# Side-chain changes in a nanobody against a bacterial SCP2 domain protein

The target is a bacterial SCP2 domain-containing protein, and the sequence used here may be a single domain of it. Its binding site is a mostly helical, hydrophobic patch bordered by polar and charged residues, with contributions from a strand and nearby loops.

Target sequence: MAEFLSSEWISALNEAAVSHSGLKEISLTTELTLGYRITDGPSWGLTVNKGKVSVYSGTDDAENVWFTTNRSTALKIANGTEDPLEAIIAGKLEIGGDPRVLVEQHDLFKGLGDVFASCRPD

Starting binder, a 117-residue nanobody (VHH): QVQLVESGGGLVQAGDSLRLSCAASGRTDIILIMGWFRQAPGKERERVASIYLGKGYIDYADSVKGRFTISRDNAKRTLYLQMNTLKPEDTAVYYCAAFSVDNAVYWGQGTQVTVSS

Structure prediction before any mutation:
Amino acid sequence: MAEFLSSEWISALNEAAVSHSGLKEISLTTELTLGYRITDGPSWGLTVNKGKVSVYSGTDDAENVWFTTNRSTALKIANGTEDPLEAIIAGKLEIGGDPRVLVEQHDLFKGLGDVFASCRPD
Amino acid sequence: QVQLVESGGGLVQAGDSLRLSCAASGRTDIILIMGWFRQAPGKERERVASIYLGKGYIDYADSVKGRFTISRDNAKRTLYLQMNTLKPEDTAVYYCAAFSVDNAVYWGQGTQVTVSS
């Protein structure tokens, strides 16, 4: 298993996203750049372009929506021990950009959750 | 901008049912997600159930699946939590919450639910 937020972990996520059976289909009509901004660690994100998903390191000015949190909270969400909605409500995870994407792209976020589950860090 | 008021809490026996209500007022057009949360003494607040407005996606905590039902009456701007087969471990203050397009979270005052054995 790759270390959380490492370049190896990012690469594993990208490979998992590309190979995910349902993610391509649920993203066929989606254009979205989603950022994960880590205040005390490496930031990263992903681009969805009409069925093509790619994961990148760093922050991108084109991000339509982003989540801002610290490394500890991000790890708990990534390993499935913290619920993202609870984290938003508690103020541990801040959303930037247009939050309507959470509702409009609910199925996409469910599919991304499956990808994260396949790459659970320690 | 959004006001939430819970009602329907009380003291009941294990196995009983209760229905909680959350009346929303003010700028309810900006609400994206509503939910019920609970906090028992000495414990962290936890999500019980949530509903995404629009398409109506619903999520439940594992501890309440099959026993609790979240629903909404759009005309009355009211969120409900039907709690069946109540257990002593369901004892908590129950809060209604709303997440809005302005990235703000709005909370109600809470309503106490106490389940005796």

Numbering runs sequentially along each chain and does not follow an antibody scheme. All structures here are computed models, and all outcomes are predictions drawn from them rather than measurements.

At the start, the nanobody's CDR1 lies against target Leu85, Pro99, Arg100 and Leu102, while CDR2 meets target Leu102, Val103 and His106. CDR3 spans the patch from target Ile88 and Ile89 to Ile95, Pro99 and their neighbors. The framework also takes part: binder Phe37 and Trp107 touch target Ile89, and binder Arg47 forms a salt bridge with target Asp83. Each mutant is built on the best design so far and compared with it.

## Tyr57Ser

Tyr57Ser, in CDR2, comes out about level with the starting design in the prediction. The tyrosine rests against target His106, and the serine keeps that contact while adding a hydrogen bond to it. Elsewhere, binder Asn103 loses its packing with target Ile95 and Pro99. The aromatic ring seems dispensable, but the change brings no advantage and is not kept.

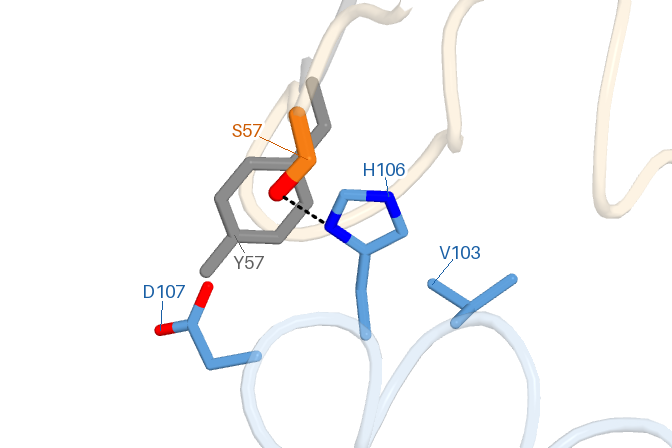
Tyr57Ser, with the old side chain in gray, the new one in orange, and target Val103, His106 and Asp107 in blue. The close-ups each come from a single predicted structure, whose polar contacts are dashed; some don't hold up in repeat predictions, and the text doesn't count them.

## Phe99Ile

Phe99Ile, in CDR3, is predicted to stabilize the complex. The phenylalanine reaches target Ile88, Ile95, Pro99 and Leu102, whereas the isoleucine settles against Ile88 and Ile89. Binder Ala97 now meets target Ile89, binder Tyr57 meets target Asp107, and binder Asn103 hydrogen-bonds to the backbone of target Gly97, although binder Ile33 parts from target Leu85. A smaller aliphatic side chain may let the surrounding loop sit more closely. The change is carried forward.

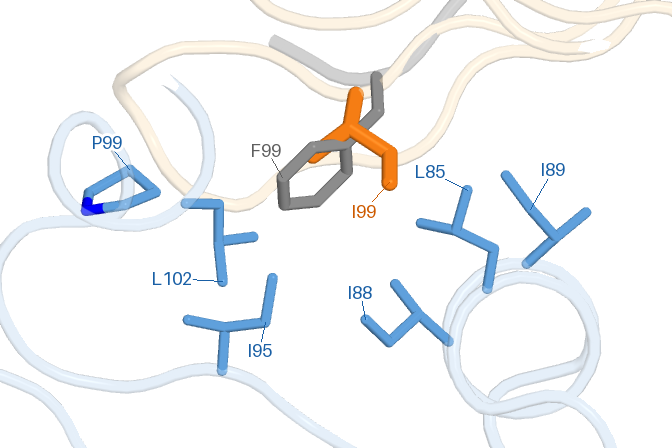
Phe99Ile with target Leu85, Ile88, Ile89, Ile95, Pro99 and Leu102.

## Leu53Phe/Asn103Gln

The Leu53Phe/Asn103Gln mutant comes out behind in the prediction and is dropped. In CDR2, position 53 only grazes target Val103 with either side chain. In CDR3, the glutamine keeps the asparagine's packing with target Ile95 and Pro99 and its hydrogen bond to the Gly97 backbone, but lacks the bond to the Ile95 backbone. That loss is a plausible cost, though this mutant cannot separate the two changes.

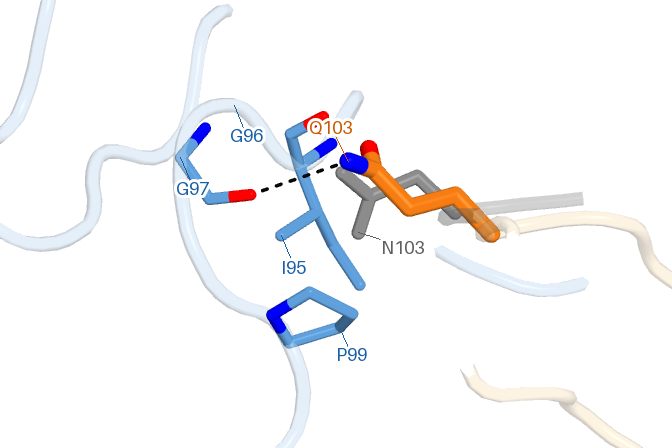
Asn103Gln with target Ile95, Gly96, Gly97 and Pro99.

## Ala97Ser

Ala97Ser, at the base of CDR3, is predicted to destabilize the complex. Both side chains touch target Ile89, and farther away binder Tyr57 loses contact with target Asp107. A hydroxyl pressed against a hydrocarbon surface gives up water without gaining a partner, which may be the penalty here. Alanine stays.

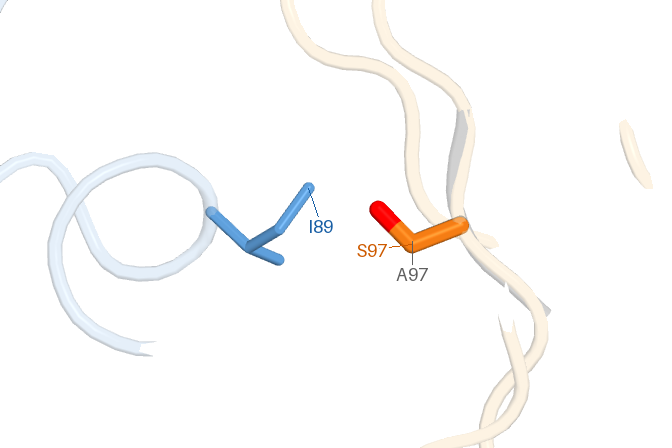
Ala97Ser beside target Ile89.

## Tyr57Ser on the Ile99 background

With Ile99 now in the binder, Tyr57Ser makes little difference to the prediction. The tyrosine touches target His106 and Asp107, while the serine reaches only His106, this time without a hydrogen bond. Binder Tyr52 also loses contact with target Leu102. These contacts appear to matter little, and the best design so far is unchanged.

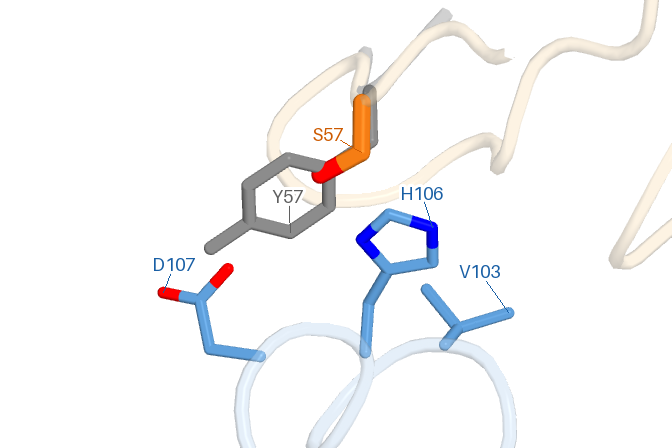
Tyr57Ser with target Val103, His106 and Asp107.

## Tyr57Asn/Val105Ser

Tyr57Asn/Val105Ser comes out ahead in the prediction, and both changes are kept. Binder Asn57 stays against target His106 but gives up Asp107. In CDR3, Ser105 lies against target Ile89 as the valine does. Binder Ile33 regains target Leu85, while binder Tyr52 loses target Leu102. Both positions evidently accept smaller polar side chains, but the contacts do not clearly explain the gain, and neither change can be credited alone.

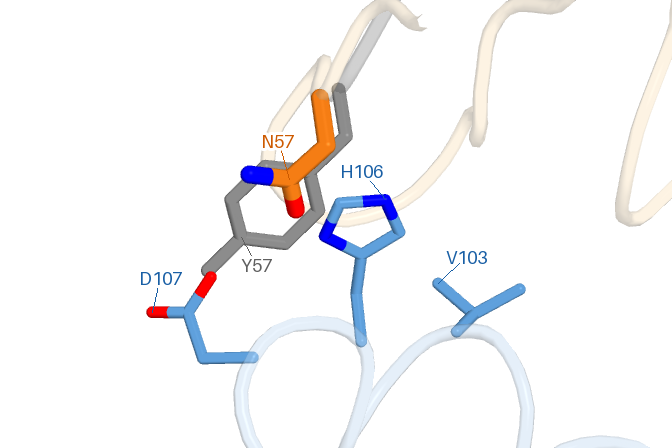
Tyr57Asn with target Val103, His106 and Asp107.

## Ile33Val

The CDR1 change Ile33Val is predicted to destabilize the complex. Valine still reaches target Leu85 and Leu102, but with one carbon fewer it probably fills the space less well. Binder Ile99 picks up target Leu102, and binder Trp107 loses its hydrogen bond to the backbone of target Ile89, which may add to the cost. Isoleucine is retained.

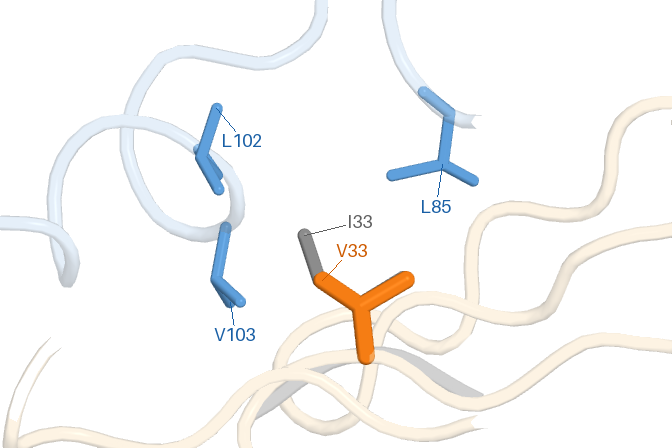
Ile33Val with target Leu85, Leu102 and Val103.

## Asn103Tyr

Asn103Tyr falls far behind in the prediction and is discarded. The binder's asparagine hydrogen-bonds to the backbone of target Ile95 and Gly97. The tyrosine spreads over target Ile95, Gly96, Gly97 and Pro99 and keeps the bond to Gly97, but not the one to Ile95. Broader contact apparently cannot replace the fit of a small amide against this stretch of backbone.

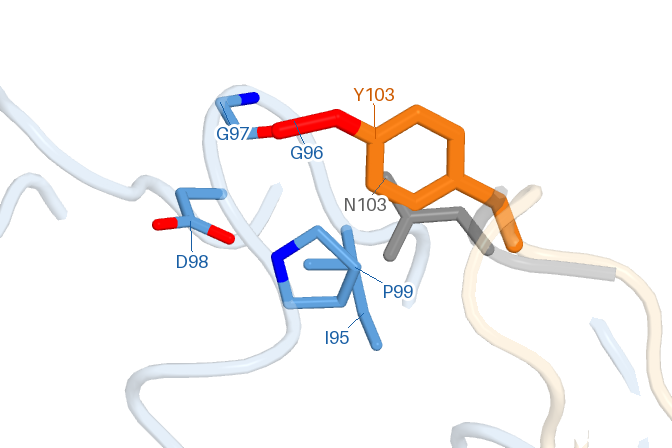
Asn103Tyr with target Ile95, Gly96, Gly97, Asp98 and Pro99.

## Tyr52Val

Tyr52Val, in CDR2, is predicted to destabilize the complex severely. The tyrosine lies against target Val103 and His106. The mutant cannot be placed reliably on the target, so the valine's contacts are unknown. A short, branched side chain probably cannot cover the helix surface that the ring reaches. Tyrosine stays.

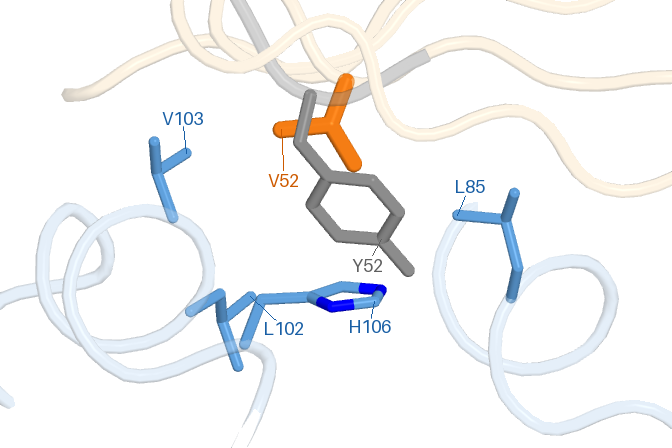
Tyr52Val with target Leu85, Leu102, Val103 and His106.

## Tyr52Glu/Val101Ile

The prediction puts Tyr52Glu/Val101Ile far behind, and neither change is kept. The glutamate still touches target Val103 and His106 and hydrogen-bonds to the histidine, while binder Asp59 loses its own bond to that residue. Binder Leu32 also parts from target Val103. In CDR3, Ile101 makes firmer contact with target Arg100 than the valine does. A carboxylate beside a hydrophobic patch could be costly, but the effect of Val101Ile is not isolated.

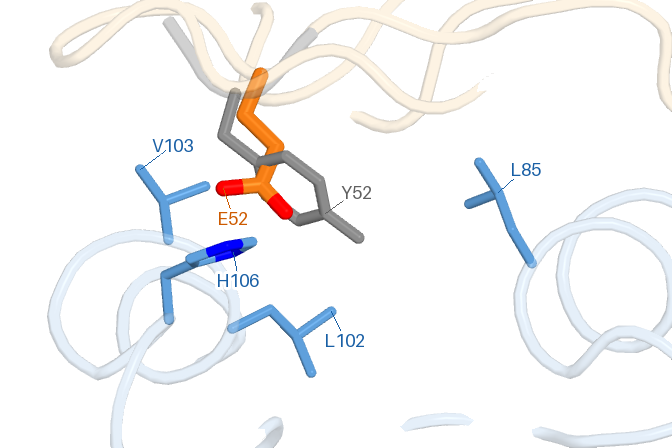
Tyr52Glu with target Leu85, Leu102, Val103 and His106.

## Ser50Pro

Ser50Pro, in CDR2, leaves the predicted stability about where it is. The serine only brushes target Leu85, and the proline sits more fully against it. Binder Tyr52 and Lys55 gain contacts with target Leu102 and Glu104, respectively. However, binder Arg47 loses target Leu85, and binder Glu44 comes near the similarly charged target Glu82. The gains and losses may cancel, and the change is not adopted.

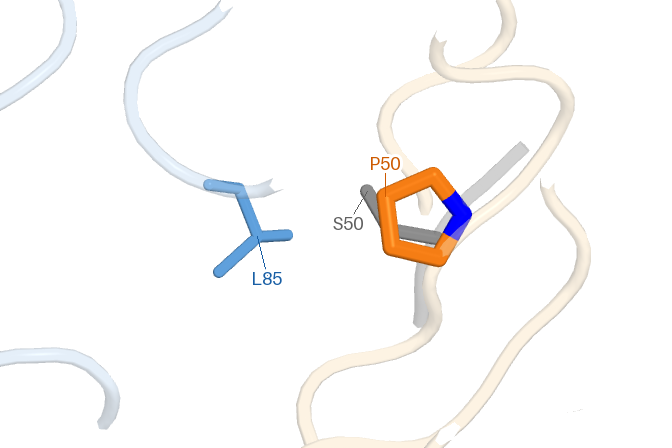
Ser50Pro beside target Leu85.

## Ile99Ala

A large destabilization is predicted for Ile99Ala. In the best design so far, binder Ile99 nestles among target Leu85, Ile88 and Ile89, whereas the alanine mutant yields no dependable model of the complex. A lone methyl group would probably leave a gap in this hydrophobic cluster, suggesting a limit to how small the side chain can be. Isoleucine is retained.

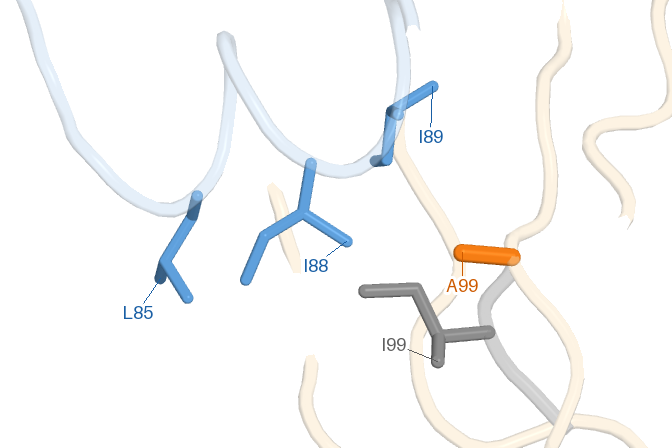
Ile99Ala with target Leu85, Ile88 and Ile89.

## Asn103Gln

On its own, Asn103Gln comes out behind in the prediction. This time the glutamine keeps the hydrogen bond to the backbone of target Ile95 and loses the one to Gly97, while still touching Ile95 and Pro99. Binder Trp107 also loses its bond to the target Ile89 backbone. Taken with the tyrosine result, this suggests that asparagine's short reach suits the site, and it stays.

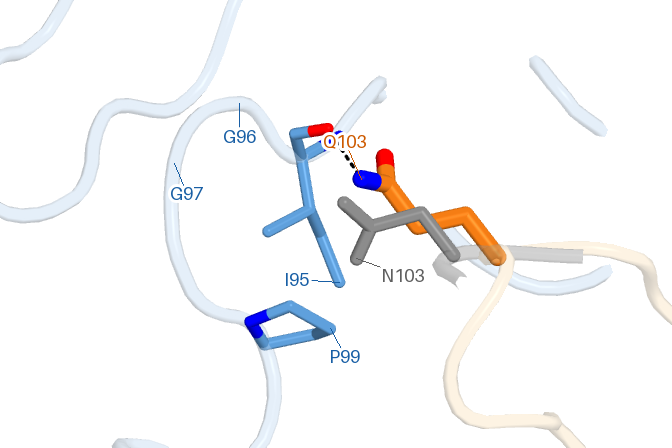
Asn103Gln with target Ile95, Gly96, Gly97 and Pro99.

## Tyr52Asn/Ser100Val

Tyr52Asn/Ser100Val is predicted to destabilize the complex greatly and is set aside. Before the changes, binder Tyr52 covers target Val103 and His106, and Ser100 in CDR3 just skims target Pro99. Afterward, the modeled arrangement is too uncertain to read. Loss of the ring would fit the Tyr52Val result, though the valine at position 100 may contribute.

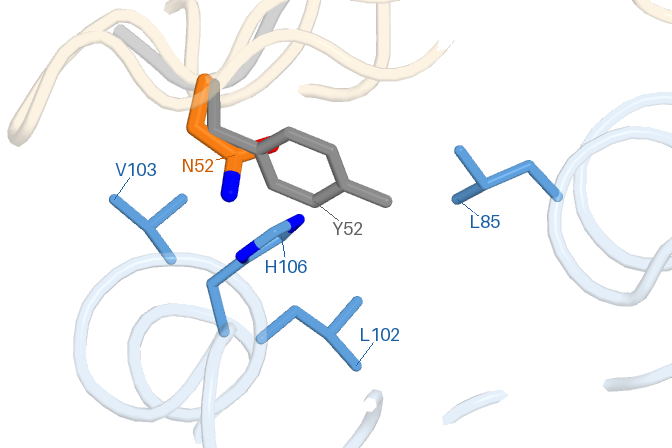
Tyr52Asn with target Leu85, Leu102, Val103 and His106.

## Leu32Ile

Leu32Ile, in CDR1, comes out ahead in the prediction and becomes the best design so far. Both isomers contact target Pro99, Arg100 and Val103, and the only addition is that binder Asp59 now rests against target His106. Branching nearer the backbone may match this surface better, but the contacts alone say little about why.

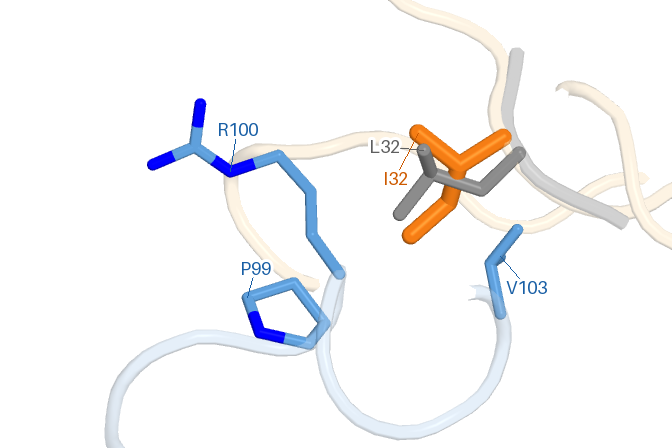
Leu32Ile with target Pro99, Arg100 and Val103.

## Leu53Arg

The prediction is essentially unchanged by Leu53Arg. Leucine and arginine alike make only glancing contact with target Val103, and no other contacts shift. Tolerance of a long, charged side chain suggests that this CDR2 position lies at the solvent-exposed rim of the interface. Leucine remains in place.

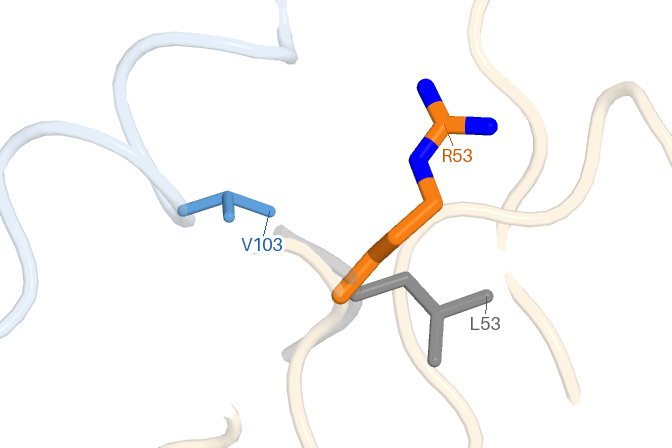
Leu53Arg beside target Val103.

## Ile99Leu

Ile99Leu is predicted to stabilize the complex and is carried forward. The isoleucine touches target Ile88 and Ile89, while the leucine keeps only Ile88. At the same time, binder Ser105 gains a hydrogen bond to the backbone of target Ile89. As with Phe99Ile, the benefit may come from keeping hydrophobic bulk in a shape that lets neighboring residues reach the target's backbone.

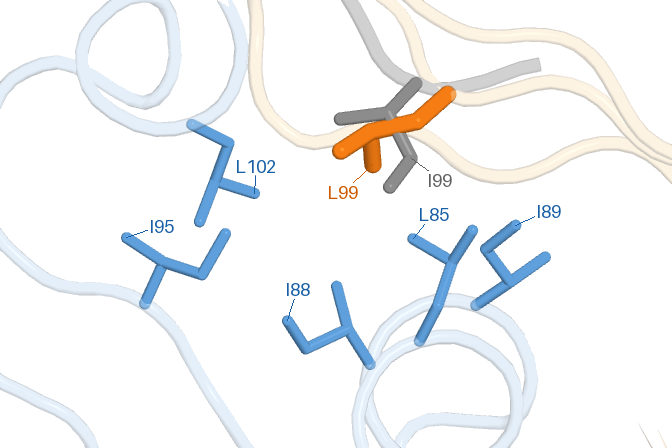
Ile99Leu with target Leu85, Ile88, Ile89, Ile95 and Leu102.

## Ala97Phe

Ala97Phe lands far behind in the prediction. The ring keeps the alanine's contact with target Ile89 and extends to Leu85, but the framework contacts rearrange. Binder Phe37 loses target Leu85, and binder Arg47 replaces Arg45 against target Glu86. The ring probably crowds an already filled space. Since serine also fares worse, the position seems to need a side chain both small and nonpolar, and alanine is kept.

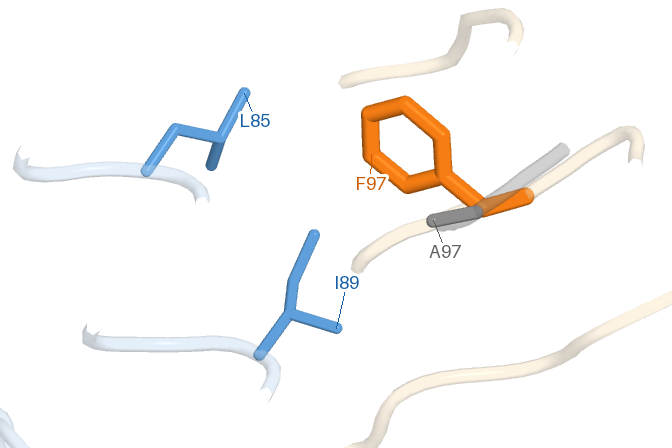
Ala97Phe with target Leu85 and Ile89.

## Ile32Thr/Leu99Ile

Ile32Thr/Leu99Ile is predicted to destabilize the complex sharply and is not kept. Beforehand, binder Ile32 contacts target Pro99, Arg100 and Val103, and binder Leu99 contacts target Ile88. The mutant has no trustworthy placement. Leu99Ile undoes an earlier gain, but by itself it only restores a design that models well. The lost placement therefore points to the threonine, perhaps because it brings a hydroxyl and less bulk to a largely nonpolar contact.

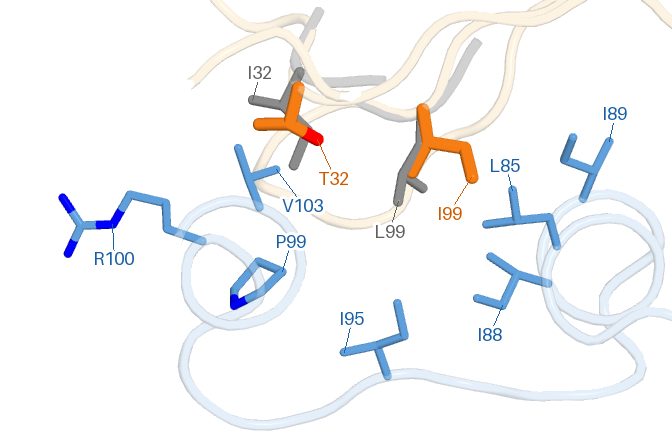
Ile32Thr/Leu99Ile with target Leu85, Ile88, Ile89, Ile95, Pro99, Arg100 and Val103.

## Leu32Ile/Tyr57Asn/Phe99Leu/Val105Ser

The best design overall carries Leu32Ile/Tyr57Asn/Phe99Leu/Val105Ser. It comes out far ahead of the starting nanobody in the prediction, and its interface is modeled with confidence.

Final sequence: QVQLVESGGGLVQAGDSLRLSCAASGRTDIIIIMGWFRQAPGKERERVASIYLGKGNIDYADSVKGRFTISRDNAKRTLYLQMNTLKPEDTAVYYCAALSVDNASYWGQGTQVTVSS

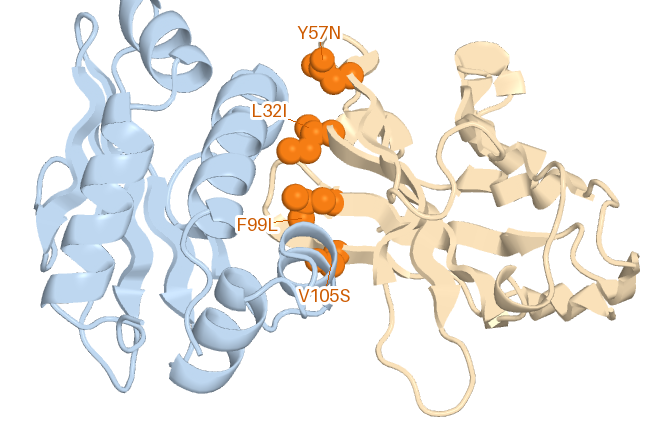
The final complex, with the target in pale blue, the binder in pale orange, and side chains that differ from the start as orange spheres.

## What this target wants from a binder

The predictions favor closely fitted aliphatic side chains over the target's hydrophobic patch. At binder position 99, facing target Ile88, leucine leads isoleucine, which leads phenylalanine, while alanine appears much too small. Isoleucine is preferred at binder position 32, against target Pro99, Arg100 and Val103, and at position 33, against target Leu85 and Leu102. Binder position 97 does best as alanine beside target Ile89, and position 52 as tyrosine over target Val103 and His106.

Around this core, the favored design uses short polar side chains to reach the target's backbone: binder Asn103 bonds to target Ile95, and binder Ser105 to target Ile89. Binder Phe37 and Trp107 also enclose target Ile89, and binder Arg45, Arg47 and Asp59 form salt bridges with target Glu86, Asp83 and Lys110, respectively, although no mutant tests these aromatic and charged residues. Binder positions 50, 53 and 57 look more permissive.

The predictions argue against replacing binder Tyr52, lengthening Asn103, shortening Ile33, putting threonine at position 32, or adding bulk or polarity at position 97. Larger rings at positions 97, 99 and 103 touch more of the target yet come out behind, so the models favor side chains that fill their own space and leave room for their neighbors.